Mutating an antibody Fv against UvrABC system protein B

The target is UvrABC system protein B from a Lachnospiraceae bacterium, possibly a single domain of it: MRDLIAVSKKVAAEELRMEKDQESMSKKELEKLIQDLTKQMKKAAAELNFEAAAELRDKLVELKKMLNDL

The starting binder is an antibody Fv: VH: QVQLVQSGGEVKKPGASVKVSCKASGYGSIILGASWVRQAPGQGLEWMGWIHQILGLEKYAQKVQGRVSMTIDTHTSTANMELRSLRSDDTAVYYCAKLIAEFAGTYPYFAIDVWGQGTTVTVSS VL: DVVMTQSPLSLPVTLGQPASISCRSSQSLVDGDGDTWLSWFQQRPGQSPRRLIYKASNRASGVPDRFSGSGSGTDFTLKISRVEAEDVGVYYCMQSVTDTFTFGGGTKVEIK

This is the structural model for those sequences.
Amino acid sequence: MRDLIAVSKKVAAEELRMEKDQESMSKKELEKLIQDLTKQMKKAAAELNFEAAAELRDKLVELKKMLNDL
Amino acid sequence: QVQLVQSGGEVKKPGASVKVSCKASGYGSIILGASWVRQAPGQGLEWMGWIHQILGLEKYAQKVQGRVSMTIDTHTSTANMELRSLRSDDTAVYYCAKLIAEFAGTYPYFAIDVWGQGTTVTVSS
Amino acid sequence: DVVMTQSPLSLPVTLGQPASISCRSSQSLVDGDGDTWLSWFQQRPGQSPRRLIYKASNRASGVPDRFSGSGSGTDFTLKISRVEAEDVGVYYCMQSVTDTFTFGGGTKVEIK
Repeated sequence: MRDLIAVSKKVAAEELRMEKDQESMSKKELEKLIQDLTKQMKKAAAELNFEAAAELRDKLVELKKMLNDL
Repeated sequence: QVQLVQSGGEVKKPGASVKVSCKASGYGSIILGASWVRQAPGQGLEWMGWIHQILGLEKYAQKVQGRVSMTIDTHTSTANMELRSLRSDDTAVYYCAKLIAEFAGTYPYFAIDVWGQGTTVTVSS
Repeated sequence: DVVMTQSPLSLPVTLGQPASISCRSSQSLVDGDGDTWLSWFQQRPGQSPRRLIYKASNRASGVPDRFSGSGSGTDFTLKISRVEAEDVGVYYCMQSVTDTFTFGGGTKVEIK
């Protein structure tokens, strides 16, 4: 009983770390995908495949909005 | 705690359909892709398929091909799986899992990380 | 489909002792950039699976450092350096080098 407060504080601290870790992983997921698709969009445009470049640009707009909303 | 929260268990008759939903909960949790995996009672894990909404790609296991549909609403962070023409051997716990994409050049590779709590679907006469 | 073979099927272990689980694939799991698409999952009794290891050797967030993954190509190992009571459960490997993911058959870890 007298250690219940210390246990509760430890549990709360671990839950906060897990939430921060998961948010960080979501940001890393979006950033990685944005990086990869930006590279692909630039390659498609350099190869004069403007339809593919436009599709990638549209995906990037959606991803960047999601990243900004985090 | 960030997690995937699935819809409740269901009991169905053969020939019916079931729709299982899966929602990313908690601030900062997103779902761009999902994989669905099922586990029959006392059995191992069986992959059913995946969808990546942003890449516009999907793949289904041959055993369920033609009977399964998968969707993601990225605005609501909700994935849905529908399995039609149910049979008794579709009785299982159905899991959703977050699908992560990484590219090698222009080719996407995938992994799954966070899992939902599972949804029990029982198909019986 | 890529066949994933786990051994042993059942692994009784003594608390505090090491445990080792093998997973073998019917083809290489390495992509063109040298990354290996092999994951390990733990499923405790009555719970959903959780990811332990990704890309053969990387621990997922929140996974204790007593878990380690190794191997390359087609031969992979999950090790638990000192088994604890909470490690009871079924362990699965999974390949995602192809679009059609496949799991190993599972290894049930039990305390003697």

Binder residues carry H: for the heavy chain or L: for the light chain, and residues without a prefix belong to the target. Numbering runs sequentially along each chain. Every structure here is generated by a model, and every effect on binding is computed from those structures rather than measured.

The site is mostly helical, with nonpolar Leu30, Leu33, Leu37, Leu63 and Met66 among polar neighbours. In the starting CDR-H1 loop, H:Ile30 rests against Ser26 and Leu30, H:Leu32 meets Leu63 and Met66, and the H:Gly28 backbone hydrogen-bonds to Ser26. CDR-H2 sets H:Ile54 against Lys59, Glu62 and Leu63. From CDR-H3, H:Lys98 forms a salt bridge with Glu29, and H:Phe103 lies across Leu33, Asp36, Leu37 and Gln40. L:Ser61 adds a hydrogen bond to Asp21. Each step mutates the best design so far, called the parent, and is judged against it.

What happens with H:Gln53Arg in CDR-H2 and H:Ala111Ser in CDR-H3?

Prediction: The pair is expected to help greatly, and it becomes the parent. One mutation adds a positive charge and the other a hydroxyl, yet neither position has a steady target contact before or after. Elsewhere, H:Leu32 gains contact with Leu30. The loops may settle differently, but the contacts do not show which mutation matters or why the gain is so large.

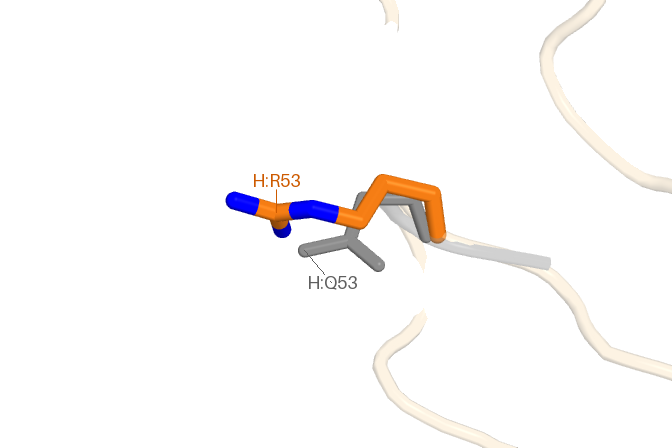
H:Gln53Arg, with the old side chain gray and the new one orange; target residues, blue in close-ups, are too distant to appear here. Each close-up shows one of several predicted models, with close polar atoms joined by dashes; some don't hold up in repeat predictions, and the text doesn't count them.

How does the binder fare with H:Leu32Val and H:Leu99Phe?

Prediction: It is far less likely to bind, by the model, and the parent stays. In the parent, H:Leu32 sits against Glu29, Leu30 and Met66, while H:Leu99 in CDR-H3 only grazes Glu29. The mutant cannot be placed reliably, so its contacts are unknown. Both replacements are nonpolar, which points to shape: valine may fall short, or phenylalanine may crowd its loop.

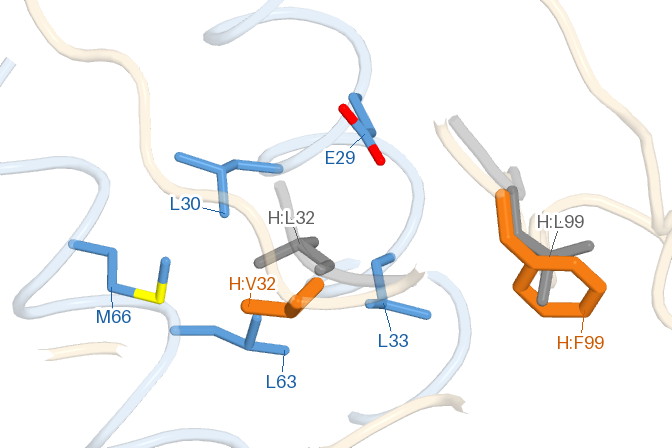
H:Leu32Val and H:Leu99Phe, overlaid on the parent's pose near Glu29, Leu30 and Met66.

What about H:Gly26Asn with H:Leu32His, both in CDR-H1?

Prediction: This step is predicted to impair binding severely and is dropped. H:Gly26 makes only glancing contact with Gln22, whereas H:Leu32 covers nonpolar Leu30 and Met66. No dependable arrangement emerges for the mutant. A flat, polar histidine plausibly suits that surface poorly, though losing glycine's flexibility could also contribute.

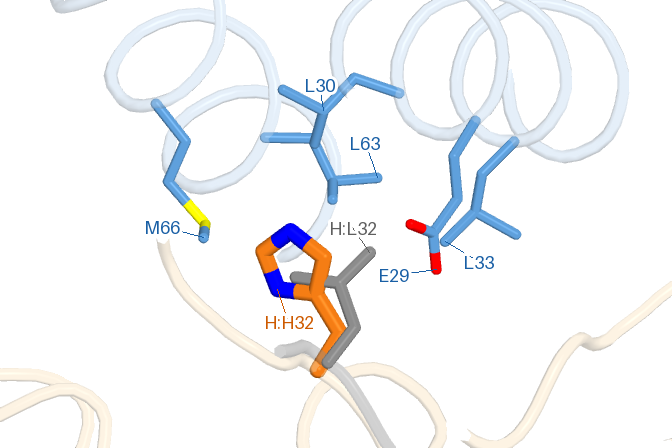
H:Leu32His, superimposed on the parent's pose beside Leu30, Leu63 and Met66.

In CDR-H3, what follows from H:Phe103Tyr and H:Thr106Val?

Prediction: Together they are predicted to destabilize the complex greatly, so the parent is kept. H:Phe103 lies against Asp36, Leu37 and Gln40, and H:Thr106 also leans on Gln40. The mutations add a hydroxyl to the ring and take one from its neighbour. Either could upset the fit around Gln40, but the mutant's placement is too uncertain to tell.

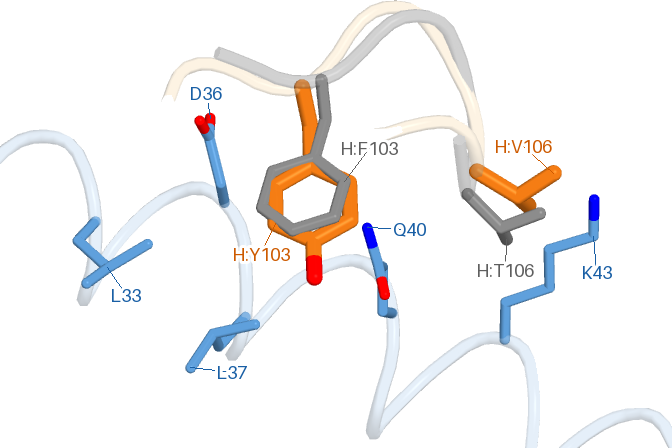
H:Phe103Tyr and H:Thr106Val with Leu33, Asp36, Leu37, Gln40 and Lys43.

How does CDR-H1 respond to the charges of H:Gly28Arg and H:Ile30Glu?

Prediction: They are expected to hurt badly, and neither is retained. The parent holds Ser26 through the H:Gly28 backbone and lays H:Ile30 against Ser26 and Leu30. The model finds no convincing fit for the mutant. Arginine may be too bulky for so close an approach, and glutamate would have to shed water to sit against a leucine.

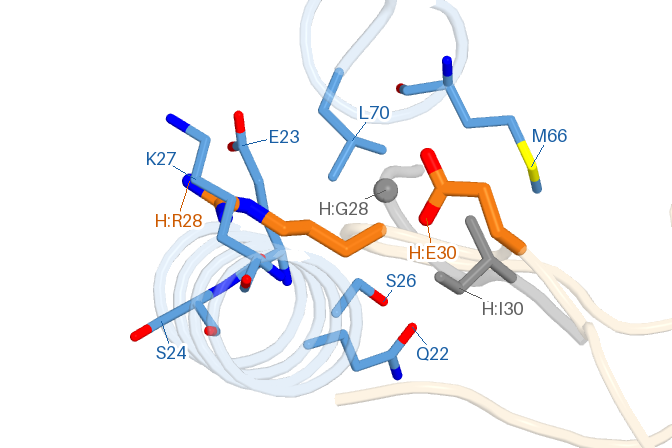
H:Gly28Arg and H:Ile30Glu, overlaid on the parent's pose near Gln22, Ser26, Lys27 and Met66.

What do H:Ile30Pro and H:Leu55His do?

Prediction: By the model, binding becomes much less likely, and the parent stands. The step replaces side chains that meet target leucines, H:Ile30 at Leu30 and H:Leu55 of CDR-H2 at Leu37, and leaves the complex poorly defined. Proline restricts the backbone and histidine adds polarity, so either might spoil the packing.

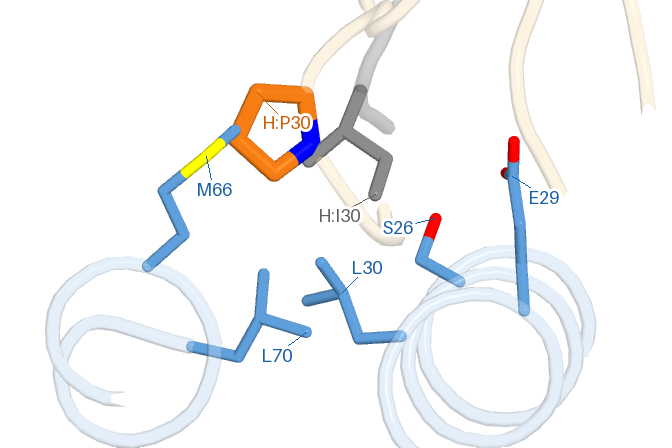
H:Ile30Pro, set on the parent's pose beside Ser26, Glu29 and Leu30.

Where do H:Gly28Ser and H:Ala101Glu lead?

Prediction: They are predicted to impair binding sharply and are set aside. H:Ala101 in CDR-H3 has no lasting target contact, while H:Gly28 supplies the backbone bond to Ser26. The mutant has no trustworthy position on the target. Since both serine and arginine at H:28 accompany losses, that spot may need glycine, although each comes with a new glutamate that could be responsible.

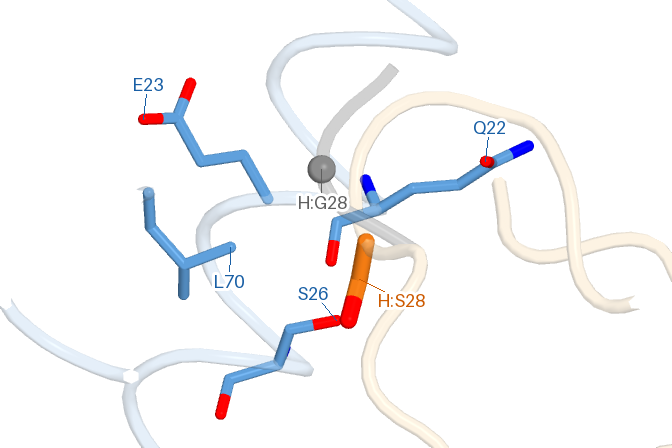
H:Gly28Ser, overlaid on the parent's pose with Gln22, Glu23, Ser26 and Leu70.

What is the effect of H:Leu32Ala with H:Gly105Asp?

Prediction: A large destabilization of the complex is predicted, and the parent remains. Alanine lacks most of the side chain that reaches Leu30 and Met66. H:Gly105 in CDR-H3 just brushes Gln40, and aspartate there adds bulk and charge to a flexible spot. Both are plausible costs, but there is no reliable mutant structure to check them against.

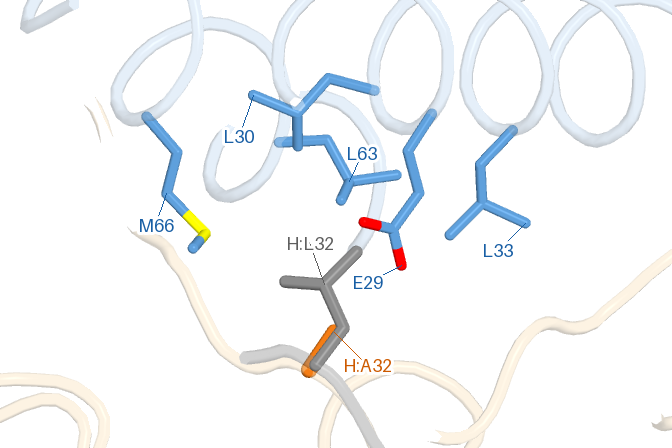
H:Leu32Ala, superimposed on the parent's pose near Leu30, Leu33 and Met66.

And if CDR-H1 takes H:Tyr27Asn and H:Leu32Asn?

Prediction: This variant is much less likely to bind, by the model, and is discarded. H:Tyr27 only skims Glu19 and Gln22, so H:Leu32 has more packing to lose. Asparagine is close to leucine in size but ends in a polar amide, suggesting that size alone may not satisfy Leu30 and Met66. The new contacts remain unresolved.

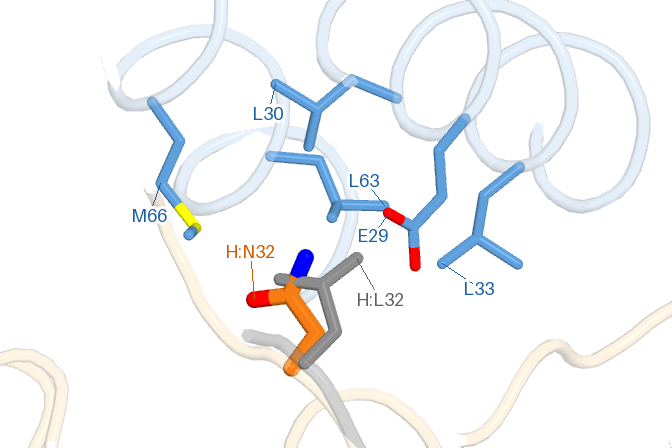
H:Leu32Asn, set on the parent's pose beside Glu29, Leu30 and Met66.

What comes of H:Ser29Asp and H:Leu55Tyr?

Prediction: The combination is expected to hurt considerably, leaving the parent in place. H:Ser29 lightly touches Gln22 and Ser26, and H:Leu55 meets Leu37. The model cannot settle the mutant on the target. Aspartate might be repelled by the acidic stretch around Glu23, or tyrosine might be too large for the space beside Leu37.

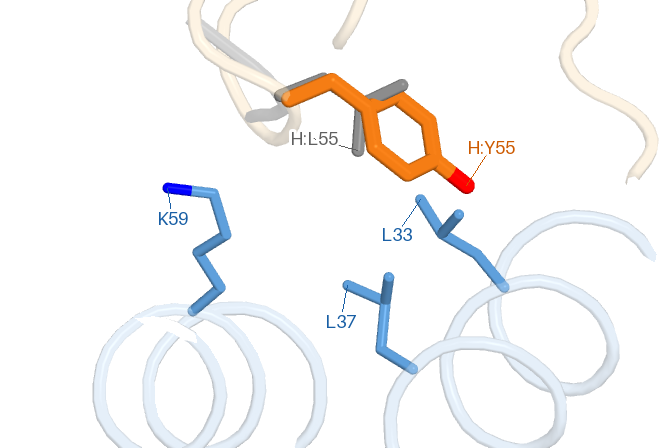
H:Leu55Tyr, overlaid on the parent's pose with Leu33, Leu37 and Lys59.

How do H:Gly33Ala and H:Ser111Tyr affect the binder?

Prediction: They are predicted to improve binding, and this design, which keeps H:Arg53, becomes the parent. Neither position holds a steady target contact in either form. Nearby, contact with Glu29 passes from H:Leu32 to H:Ile30. Alanine may stiffen CDR-H1, or tyrosine may brace CDR-H3 from within the antibody, but the contacts alone do not explain the gain.

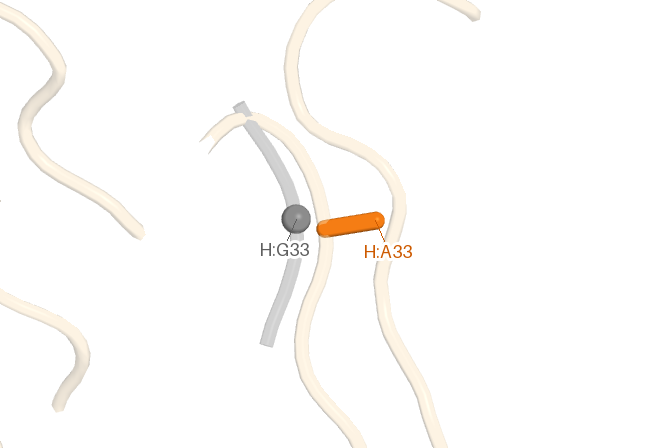
H:Gly33Ala, with no target residue near enough to be drawn.

What happens when this parent receives H:Ile54Gln and H:Phe103Ser?

Prediction: The step is predicted to destabilize the complex severely and is not kept. In the parent, H:Ile54 fits against Leu33, Glu62 and Leu63, and H:Phe103 spans Leu33, Asp36, Leu37 and Gln40. With polar residues at both positions, no credible bound arrangement appears. The likely cost is lost nonpolar cover over the target's leucines.

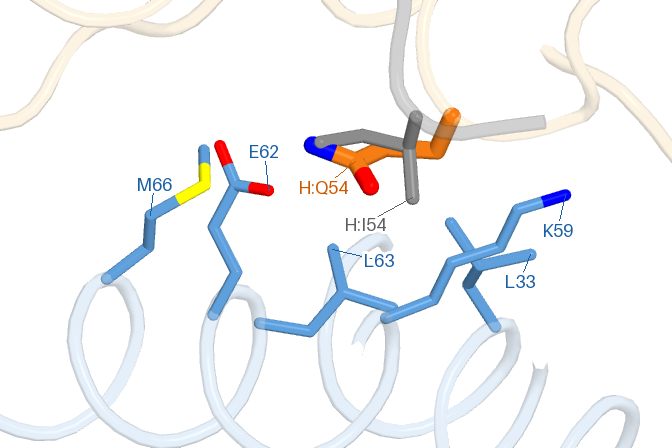
H:Ile54Gln with Leu33, Lys59, Glu62, Leu63 and Met66.

What about H:Leu55Val together with H:Gly105Ala?

Prediction: These mutations are expected to hurt a great deal, so the parent holds. H:Val55 still reaches Leu37, and H:Ala105 turns a faint touch on Gln40 into a backbone hydrogen bond. H:Ile54 gains a backbone bond to Lys59 but loses its packing against Glu62, and H:Thr106 loses its packing against Gln40. Added hydrogen bonds need not mean a better interface, although these shifts do not clearly account for so large a loss.

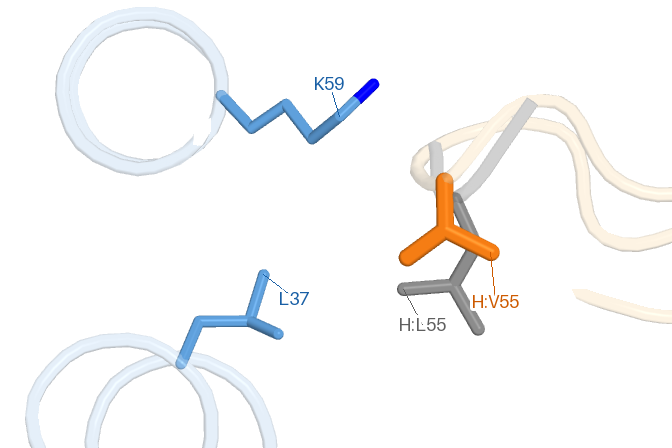
H:Leu55Val beside Leu37 and Lys59.

How does the complex respond to H:Tyr27His and H:Leu55Glu?

Prediction: Binding is predicted to be strongly impaired, and both mutations are dropped. H:Tyr27 rests on Glu19 in this parent, whereas histidine only skims Glu19, Gln22 and Glu23. H:Glu55 gives up the Leu37 contact, as might be expected of a charge facing a nonpolar surface. Backbone bonds form from H:Phe103 to Asp36 and from H:Gly105 to Gln40, and the Glu29 contact returns from H:Ile30 to H:Leu32. However, H:Ile54 no longer lies against Glu62, nor H:Phe103 against Gln40, so lost packing may again outweigh new bonds.

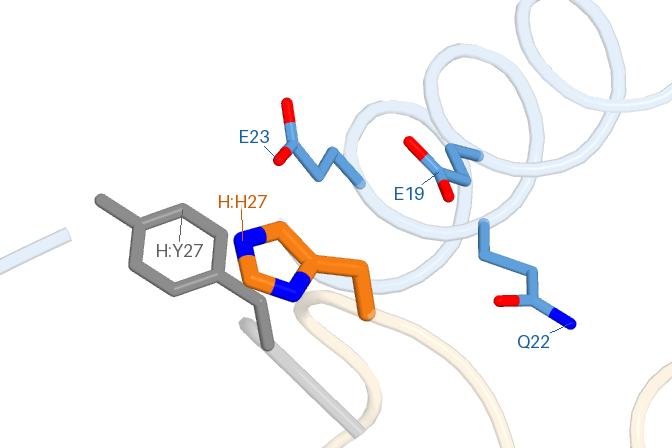
H:Tyr27His with Glu19, Gln22 and Glu23.

What follows from H:Tyr27Gln and H:Leu32Arg?

Prediction: The model makes this variant far less likely to bind, and the parent is unchanged. The step removes the ring that meets Glu19 and puts a charge where H:Leu32 meets Leu30 and Met66. Its bound position is uncertain. Arginine joins valine, histidine, alanine and asparagine in suggesting that H:32 needs both leucine's shape and its nonpolar character, though none is tested alone.

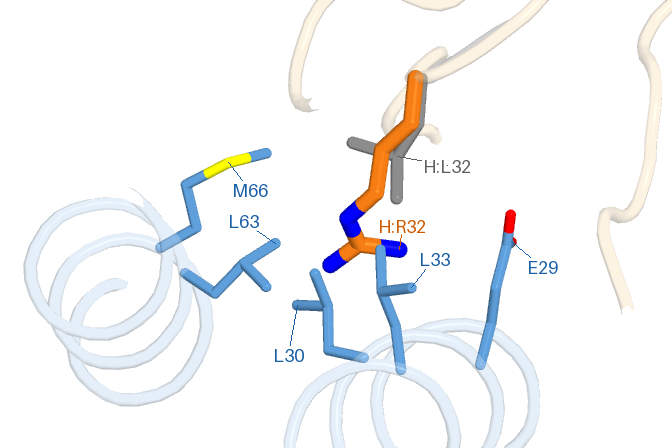
H:Leu32Arg, superimposed on the parent's pose near Glu29, Leu30 and Met66.

What do H:Gly26Lys and H:Phe103Tyr do together?

Prediction: They are expected to hurt substantially and are not carried forward. H:Lys26 loses glycine's light touch on Gln22, H:Tyr103 meets the same residues as phenylalanine, and H:Ile30 loses contact with Glu29. These modest changes explain little. Both steps containing H:Phe103Tyr fare poorly, which suggests a cost to burying its hydroxyl, but neither isolates it.

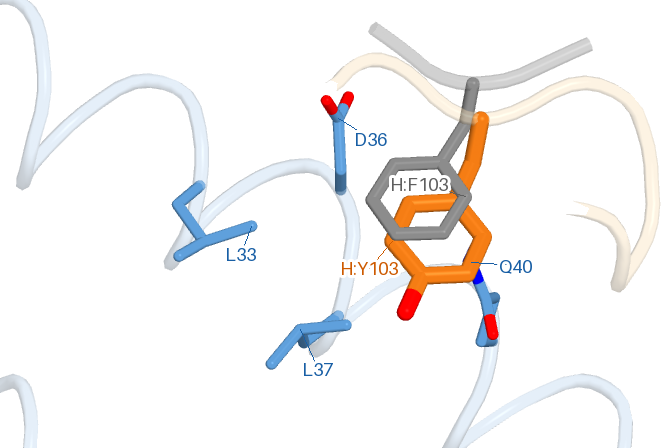
H:Phe103Tyr with Leu33, Asp36, Leu37 and Gln40.

The best design overall differs from the start by H:Gly33Ala, H:Gln53Arg and H:Ala111Tyr, the last reached by way of serine. Its interface is modelled with confidence, and it is predicted to be far more likely to bind than the starting Fv.

Its sequence is: VH: QVQLVQSGGEVKKPGASVKVSCKASGYGSIILAASWVRQAPGQGLEWMGWIHRILGLEKYAQKVQGRVSMTIDTHTSTANMELRSLRSDDTAVYYCAKLIAEFAGTYPYFYIDVWGQGTTVTVSS VL: DVVMTQSPLSLPVTLGQPASISCRSSQSLVDGDGDTWLSWFQQRPGQSPRRLIYKASNRASGVPDRFSGSGSGTDFTLKISRVEAEDVGVYYCMQSVTDTFTFGGGTKVEIK

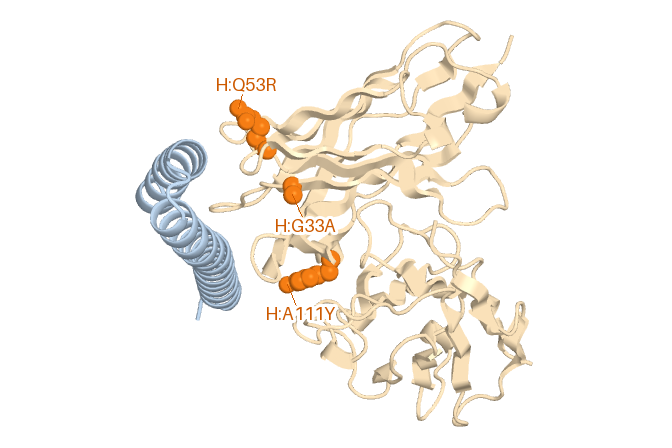
The whole final complex, with the target pale blue, the binder pale orange and the side chains of H:Ala33, H:Arg53 and H:Tyr111 as orange spheres.

What, then, does this target want from a binder? The predictions favor closely fitted nonpolar side chains over its helices: H:Ile30 and H:Leu32 at Leu30, H:Leu32 also at Met66, H:Ile54 at Leu33 and Leu63, H:Leu55 at Leu37, and the plain aromatic ring of H:Phe103 from Leu33 to Gln40. Around these they keep a positive H:Lys98 opposite Glu29, and hydrogen bonds from the H:Gly28 backbone to Ser26 and from H:Ser29 to Gln22. Further packing comes from H:Tyr27 at Glu19, H:Thr74 at Met66, H:Ile100 at Glu29 and H:Thr106 at Gln40.

The predictions disfavor charge, polarity or altered size at the nonpolar positions, as well as replacing the glycines at H:26, H:28 and H:105. Because the mutations come in pairs, each of these preferences is an inference. The favored designs leave the contacting residues intact and vary loop positions that have no steady contact with the target.